Client: What is the target, and where does the binder sit on it?

Consultant: It is a DNA-binding response regulator from Alphaproteobacteria, possibly just one domain of it. The site is a mostly helical surface with adjoining loops, and the binder is an 87-residue minibinder with three helices.

Client: Here is the target sequence: MSSPETALVLEDQAETREHLLAALSEAFPGVVARGAGDLAEARSFLDGGGPPDLALVDLALPDGRGVDFLRDLAERSGGATRSVVVTIYADDAHLFDAIAAGAGGYLLKDMGREELVRYLRRLEAGETPLSPAVARRMLDYFRARPAPLAAVEPEAALTPRETEVLRLIGRGLRSGEAAKVMGVTELTVAGYVKAIYRKLNICSRAEAALEAQRRGLV

And here is the starting binder: GRDPRDLQRDFAEFRRRAGESADGLALAKRAFRFLTALYRQIRDLFEEAVRRGEDSRGQQREVEDFLRMFRRELERLQAAIRAAEAQ

This is the structural model for those sequences.
């Protein structure tokens, strides 16, 4: 793809949105980039100004799914818009949903600005920007390795972050929602959930919610 | 965890879409480029793991079988794209 003249960032976290906008400006100094905090705003930009040359799209948004926006964008642009997913999700199911929706790249949010700029610049060379964490996760499936064992500890052994995850579960939040609230990756939340289940000797979300109530966290 | 071998369903869908419309063909081409990049990353990580002796022979065979299947699916998708372009 030639250097993009217009870009859209669809990301609900304001600090992350500004980080992505800054990376775009650094990677493509002439680009005119806009940020949208939700799907409704992003669709309004498409309605008013048509599809951009490049879109950075988060998959989890407050008013729906980013994969639906990827599809809308592909349809409206006739495939001319290059879409790159920037997300907390490293699993292959989200990756394949994004590919099926027409994504032309898939990057994780925990990437630093310099690395993000390098990946974005590769788009001009026709490369597919792809964080290696997804490939590593797929390879790890065949290893069947258990997560490193934490010591089995009584209730007092929950860390402050694990306690916060338990509290959010007790409020009914899913892992992606909890990750957004805590400002961490979903993989990080998944690690906390696994540690909680092991430490509390429970095996379900329903049990975790009951334990949050027992502890007065909700 | 989903089984990565389920990707065969995704490939079949891309081949079907490639034959249906110009939009489906454009999608299939993008998917092919993307999936080729993914294949190369998995292959490179696997080759490094082999050099380090990180996996058992059984694990190595499972990954080798998976990579062979993945490459075959890429070849089938490419063929479907070329056939649709000729129409």

Consultant: All the structures and binding effects we discuss are computed predictions, not laboratory measurements.

Client: What does R2M do in the binder's first helix?

Consultant: It ranks about the same, so the start remains the running best. Arg2 forms a salt bridge with the target's Asp92. Methionine trades that for a backbone hydrogen bond and reaches the target's Met138, Tyr141 and Phe142, but the binder's Asp3 and Pro4 lose contacts there. The gains and losses may cancel.

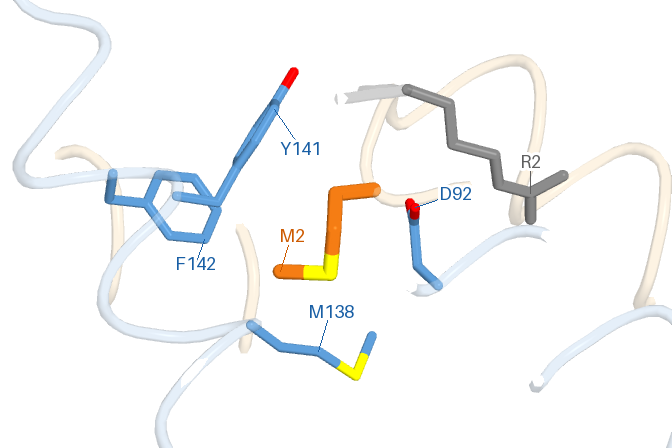
R2M is shown with the old side chain in gray, overlaid on the new pose, the new one in orange, and target residues Asp92, Met138, Tyr141 and Phe142 in blue. The close-ups each come from a single predicted structure, whose polar contacts are dashed; the text follows the consensus of the predictions, so the two can differ.

Client: And L45Q, in the second helix?

Consultant: The modelled interface improves, and this becomes the running best. Leu45 rests against the target's Ala135 and Arg136. Glutamine keeps both contacts and adds hydrogen bonds to the target backbone at Pro132 and Arg136. Leucine's side chain cannot make those, which probably explains the gain, even though binder Glu54 loses its salt bridge to target Arg143.

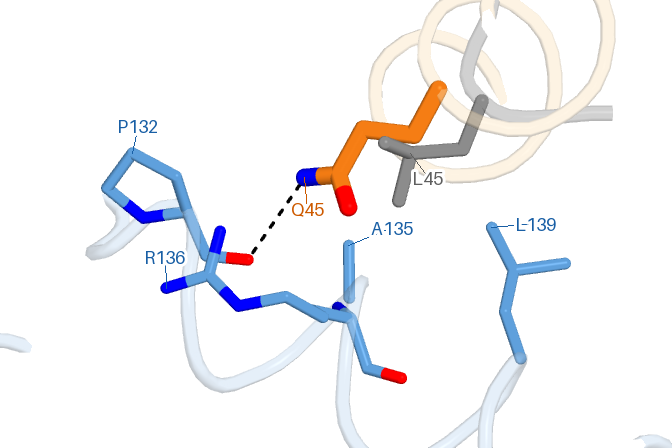
L45Q is shown with target residues Pro132, Ala135, Arg136 and Leu139.

Client: With Gln45 in place, how does L27I/V63F fare?

Consultant: It ranks lower and is dropped. In the second helix, Ile27 only grazes the target's Ala100, which Leu27 sat against. In the third, Phe63 meets the same target residues as valine, Leu139 and Phe142. Either lost packing or added bulk could be responsible.

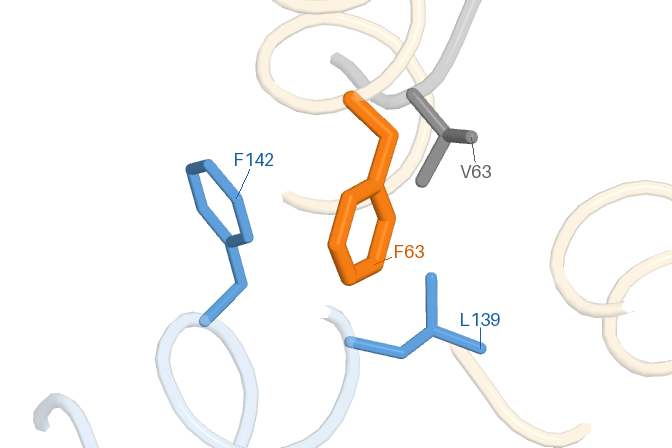
V63F is shown beside the target's Leu139 and Phe142.

Client: What about D3L, near the binder's N-terminus?

Consultant: The ranking hardly moves, and the running best stands. Asp3 touches and hydrogen-bonds to the target's Tyr141. Leucine gives up the bond while lying against both Tyr141 and Met138, apparently an even exchange.

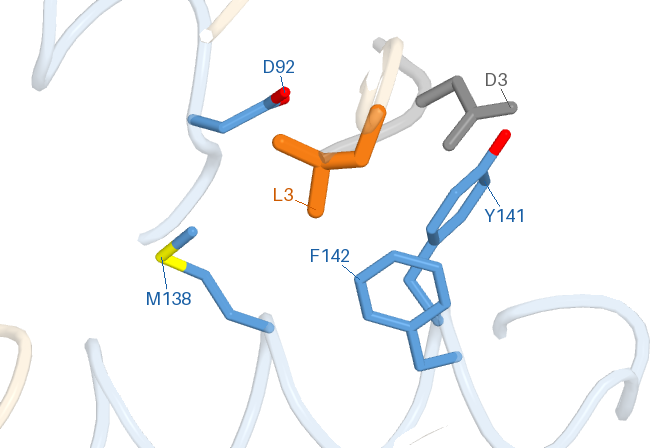
D3L is shown with target residues Asp92, Met138, Tyr141 and Phe142.

Client: How does the loop mutation D55F compare?

Consultant: It is about as likely to bind, by the model, and is not kept. Asp55 pairs with the charge of the target's Arg143, whereas phenylalanine lies against that arginine and Leu139. Binder Glu54 takes over the salt bridge, which may cushion the change.

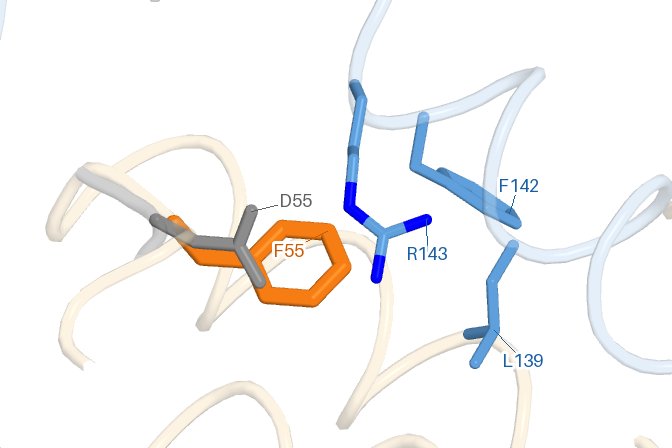
D55F is shown near the target's Leu139, Phe142 and Arg143, with the old binder overlaid on the new pose.

Client: What happens with F34M/L35V in the second helix?

Consultant: That is a poorer predicted binder, so both original residues stay. The ring of Phe34 spans a broad target patch, including Leu95, Ile99, Tyr106, Leu130 and the loop from Ala103 to Gly105. Methionine covers only part of it. Val35 keeps the target's Ile99 but loses Phe96, which leucine reached. Reduced hydrophobic coverage is the likely cause, though the two mutations cannot be separated.

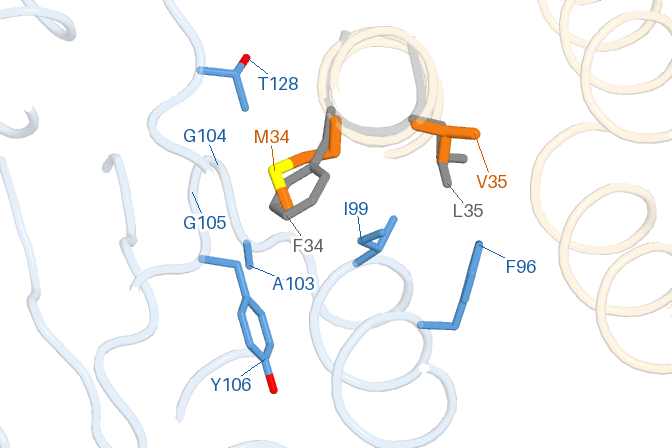
F34M/L35V is shown with target residues including Phe96, Ile99, Tyr106 and Thr128, with the old binder overlaid on the new pose.

Client: And D3R?

Consultant: It comes out level with the running best and is set aside. Arginine loses aspartate's hydrogen bond to the target's Tyr141 and scarcely reaches the ring. As with D3L, this suggests that the bond is dispensable.

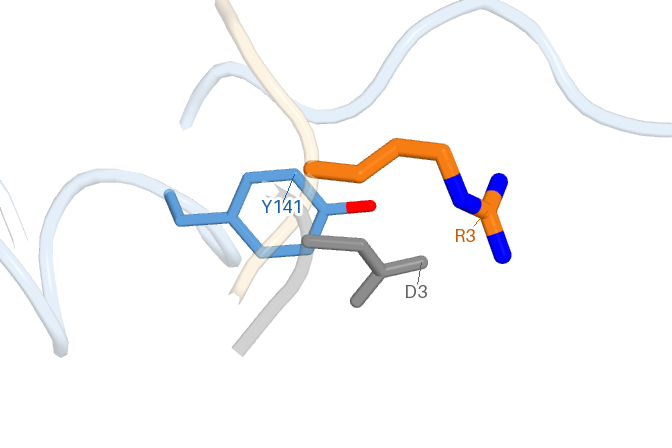
D3R is shown beside the target's Tyr141.

Client: What does V63A/F66L do in the third helix?

Consultant: The modelled interface deteriorates, and the pair is dropped. Val63 contacts the target's Leu139 and Phe142, while alanine merely brushes Leu139. Leu66 retains the target's Phe142 but loses the contact Phe66 had with Met138. Together, the smaller side chains probably cover this nonpolar surface less well.

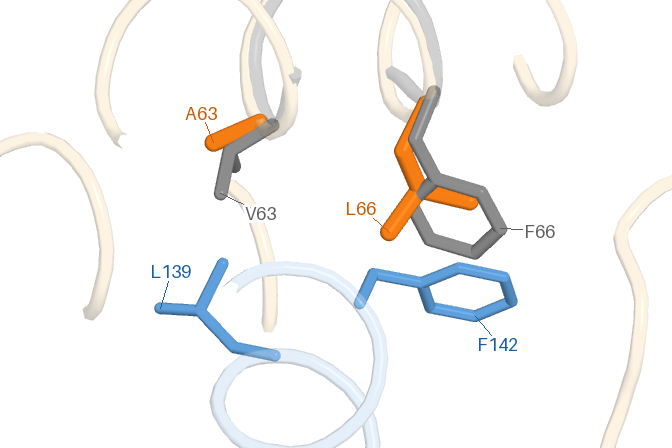
V63A/F66L is shown with the target's Leu139 and Phe142, with the old binder overlaid on the new pose.

Client: How about I42F/F46Y, in the second helix?

Consultant: It ranks far lower and is not kept. Phe42 touches the same target residues as isoleucine: Ala135, Met138 and Leu139. Tyr46 all but loses the contact Phe46 made with that leucine. Crowding at 42 or a poorly placed hydroxyl at 46 is plausible, but the contacts alone do not explain so large a fall.

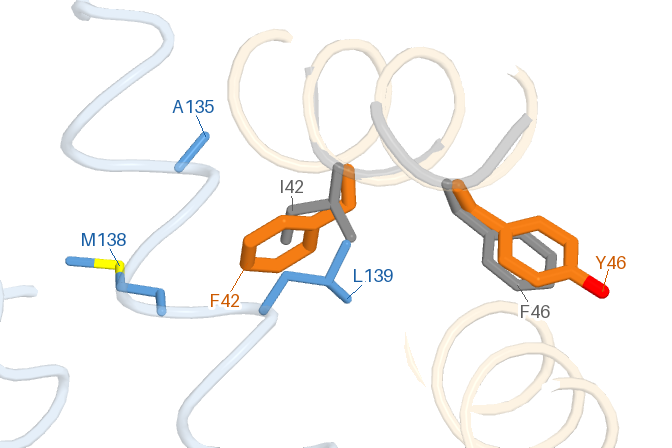
I42F/F46Y is shown with the target's Ala135, Met138 and Leu139, with the old binder overlaid on the new pose.

Client: What comes of R2E/F14L in the first helix?

Consultant: The design is much less likely to bind, by the model, and the running best holds. Arg2 lies against the target's Asp92, while glutamate contacts Ala93 and Tyr141 instead. Phe14 covers the target's Ile99 and Ala100, but leucine hardly reaches even Ala100. Losing the ring may be costly, as may adding negative charge near target Asp92. Binder Asp10 also ends up near the like charge of target Asp97.

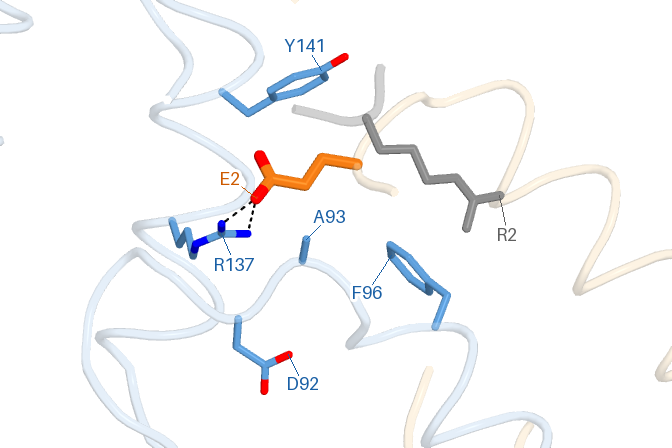
R2E is shown with target residues Asp92, Ala93, Phe96, Arg137 and Tyr141.

Client: And D3L/D10L, in the same helix?

Consultant: This is a better predicted binder and becomes the running best, with Gln45 retained. Asp10 touches only the target's Phe96, whereas Leu10 also reaches Ile99 and Ala100. Leu3 gives up aspartate's hydrogen bond and nestles among the target's Asp92, Phe96, Met138 and Tyr141. Replacing charged groups with hydrocarbon probably suits this largely nonpolar surface. D3L alone made little difference in its round, which points to Leu10, either by itself or in cooperation with Leu3.

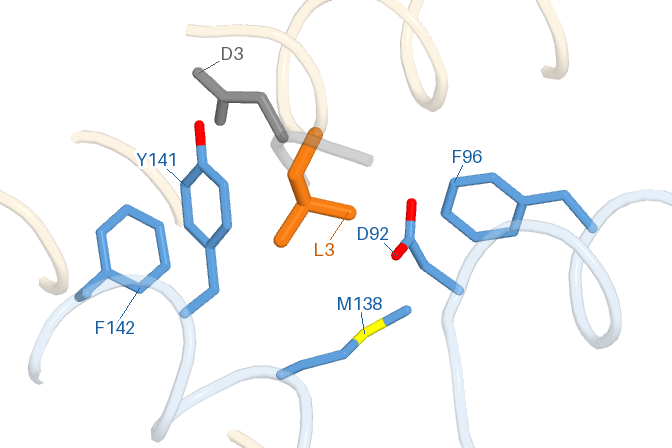
D3L is shown among the target's Asp92, Phe96, Met138, Tyr141 and Phe142.

Client: On that background, what does E62R/V63L do in the third helix?

Consultant: It is comparable by the score and is not carried forward. Glu62 has a salt bridge to the target's Arg145 and touches Phe142 and Pro148. Arginine replaces these with a hydrogen bond to the backbone of Phe142. Leu63 keeps valine's contacts with the target's Leu139 and Phe142, so a modest increase in size seems tolerable, at least in this pairing.

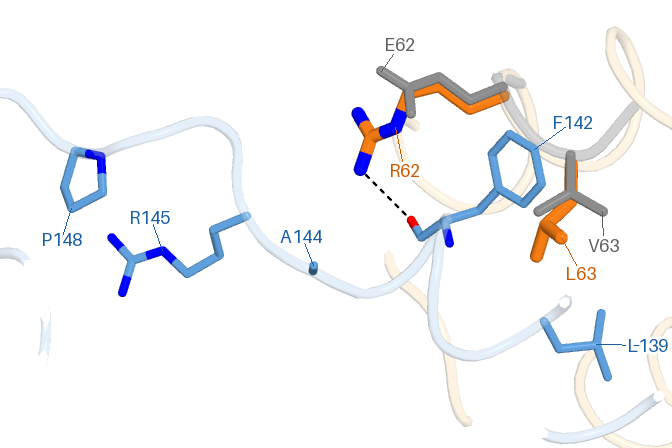
E62R/V63L is shown with target residues Leu139, Phe142, Ala144, Arg145 and Pro148.

Client: How does D6R fare in the first helix?

Consultant: The modelled interface is no better or worse, so Asp6 stays. Aspartate sits near the like-charged target Asp92 and touches Phe96. Arginine keeps the ring contact and forms a salt bridge with Asp92. That looks favorable, and the contacts do not explain the lack of gain, though salt bridges exposed to water often contribute little.

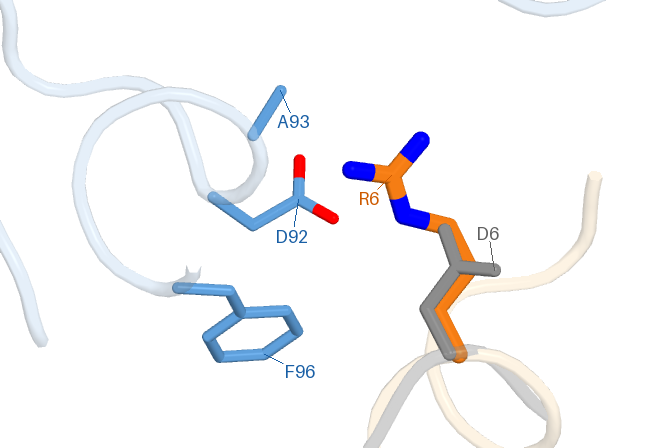
D6R is shown with the target's Asp92, Ala93 and Phe96.

Client: And D6F?

Consultant: It is inferior by the score and is discarded. Phenylalanine removes the like-charge pairing with target Asp92 and still touches Phe96, while binder Pro4 loses contact with target Tyr141. Since aspartate and arginine rank alike, this position may prefer a polar residue of either charge.

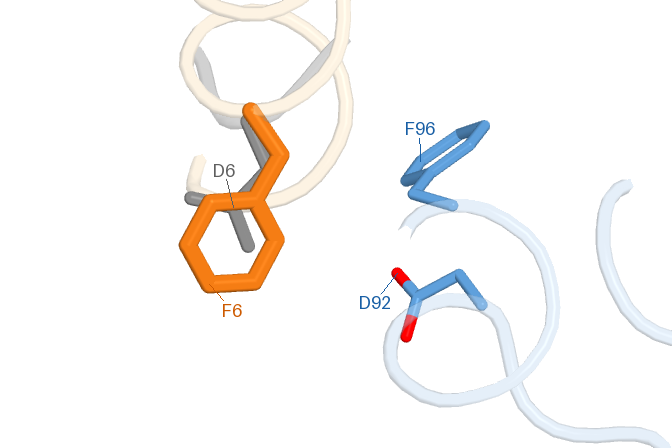
D6F is shown beside the target's Asp92 and Phe96.

Client: What about R30Q, in the second helix?

Consultant: The rank is essentially unchanged, and Arg30 remains. Arginine hydrogen-bonds to the target backbone at Gly79, while glutamine rests against the target's Gly104. Binder Arg17 gains a hydrogen bond to the backbone of target Ala100, perhaps compensating.

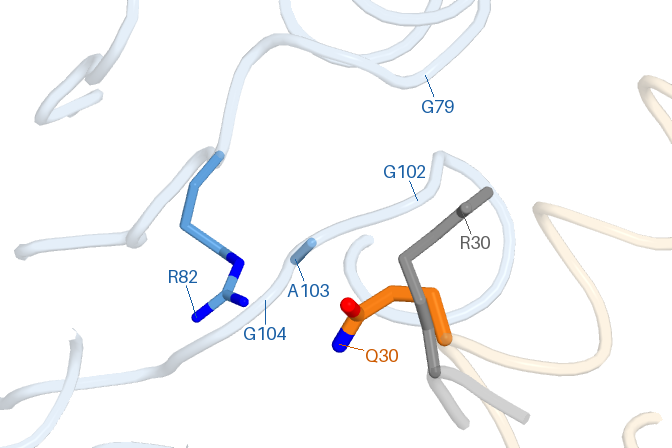
R30Q is shown with target residues Gly79, Arg82, Gly102, Ala103 and Gly104.

Client: How does I42L/L77F turn out?

Consultant: It is a similar predicted binder, so the running best is unchanged. Leu42 meets the target's Ala135, Met138 and Leu139, just as isoleucine does. Binder position 77, in the third helix, has no lasting target contact with either side chain. The tie fits a conservative swap combined with one outside the interface.

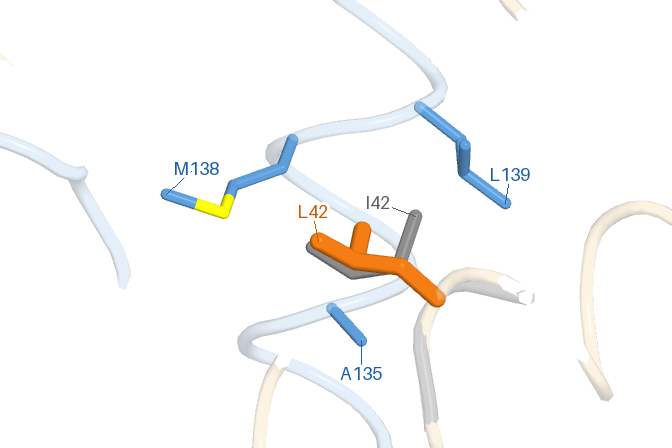
I42L is shown with the target's Ala135, Met138 and Leu139, with the old binder overlaid on the new pose.

Client: Which design is best overall?

Consultant: The one carrying D3L/D10L/L45Q. It ranks far higher than the start, and its interface is predicted with confidence. Its sequence is: GRLPRDLQRLFAEFRRRAGESADGLALAKRAFRFLTALYRQIRDQFEEAVRRGEDSRGQQREVEDFLRMFRRELERLQAAIRAAEAQ

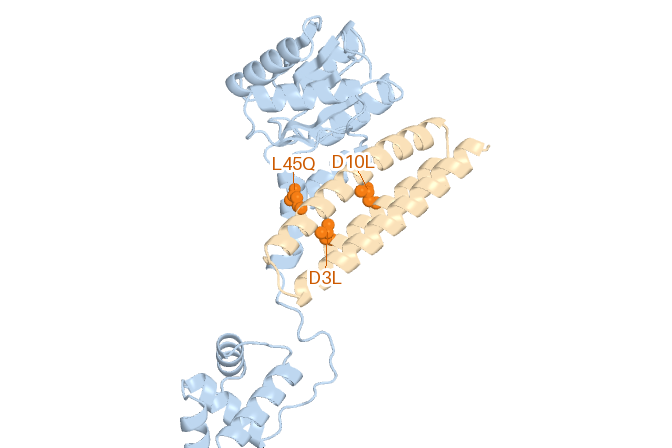
The whole final complex is shown with the target in pale blue, the binder in pale orange and the side chains of D3L/D10L/L45Q as orange spheres.

Client: So what does this target want from a binder?

Consultant: The predictions favor broad hydrophobic coverage of two areas. Around the target's Leu95, Phe96, Ile99 and Ala100, the binder supplies leucines at 7, 10, 35 and 38 and phenylalanines at 14 and 34. Against the target's Met138, Leu139 and Phe142, it supplies medium aliphatic side chains at 42 and 63 and phenylalanines at 46 and 66. Alongside these, the binder's Gln41 and Gln45 hydrogen-bond to the target backbone, and glutamine is favored over leucine at 45.

The predictions disfavor phenylalanine at binder position 6. They also caution against smaller side chains at 14, 34, 35, 63 and 66, aromatic rings at 42 and 63, and tyrosine at 46, although each of those warnings rests on paired mutations. Binder positions 3, 30 and 55 are more forgiving, and adding or trading a salt bridge brings no clear predicted gain. What the model favors is well-fitted nonpolar packing, with polar side chains where the target's backbone can partner them.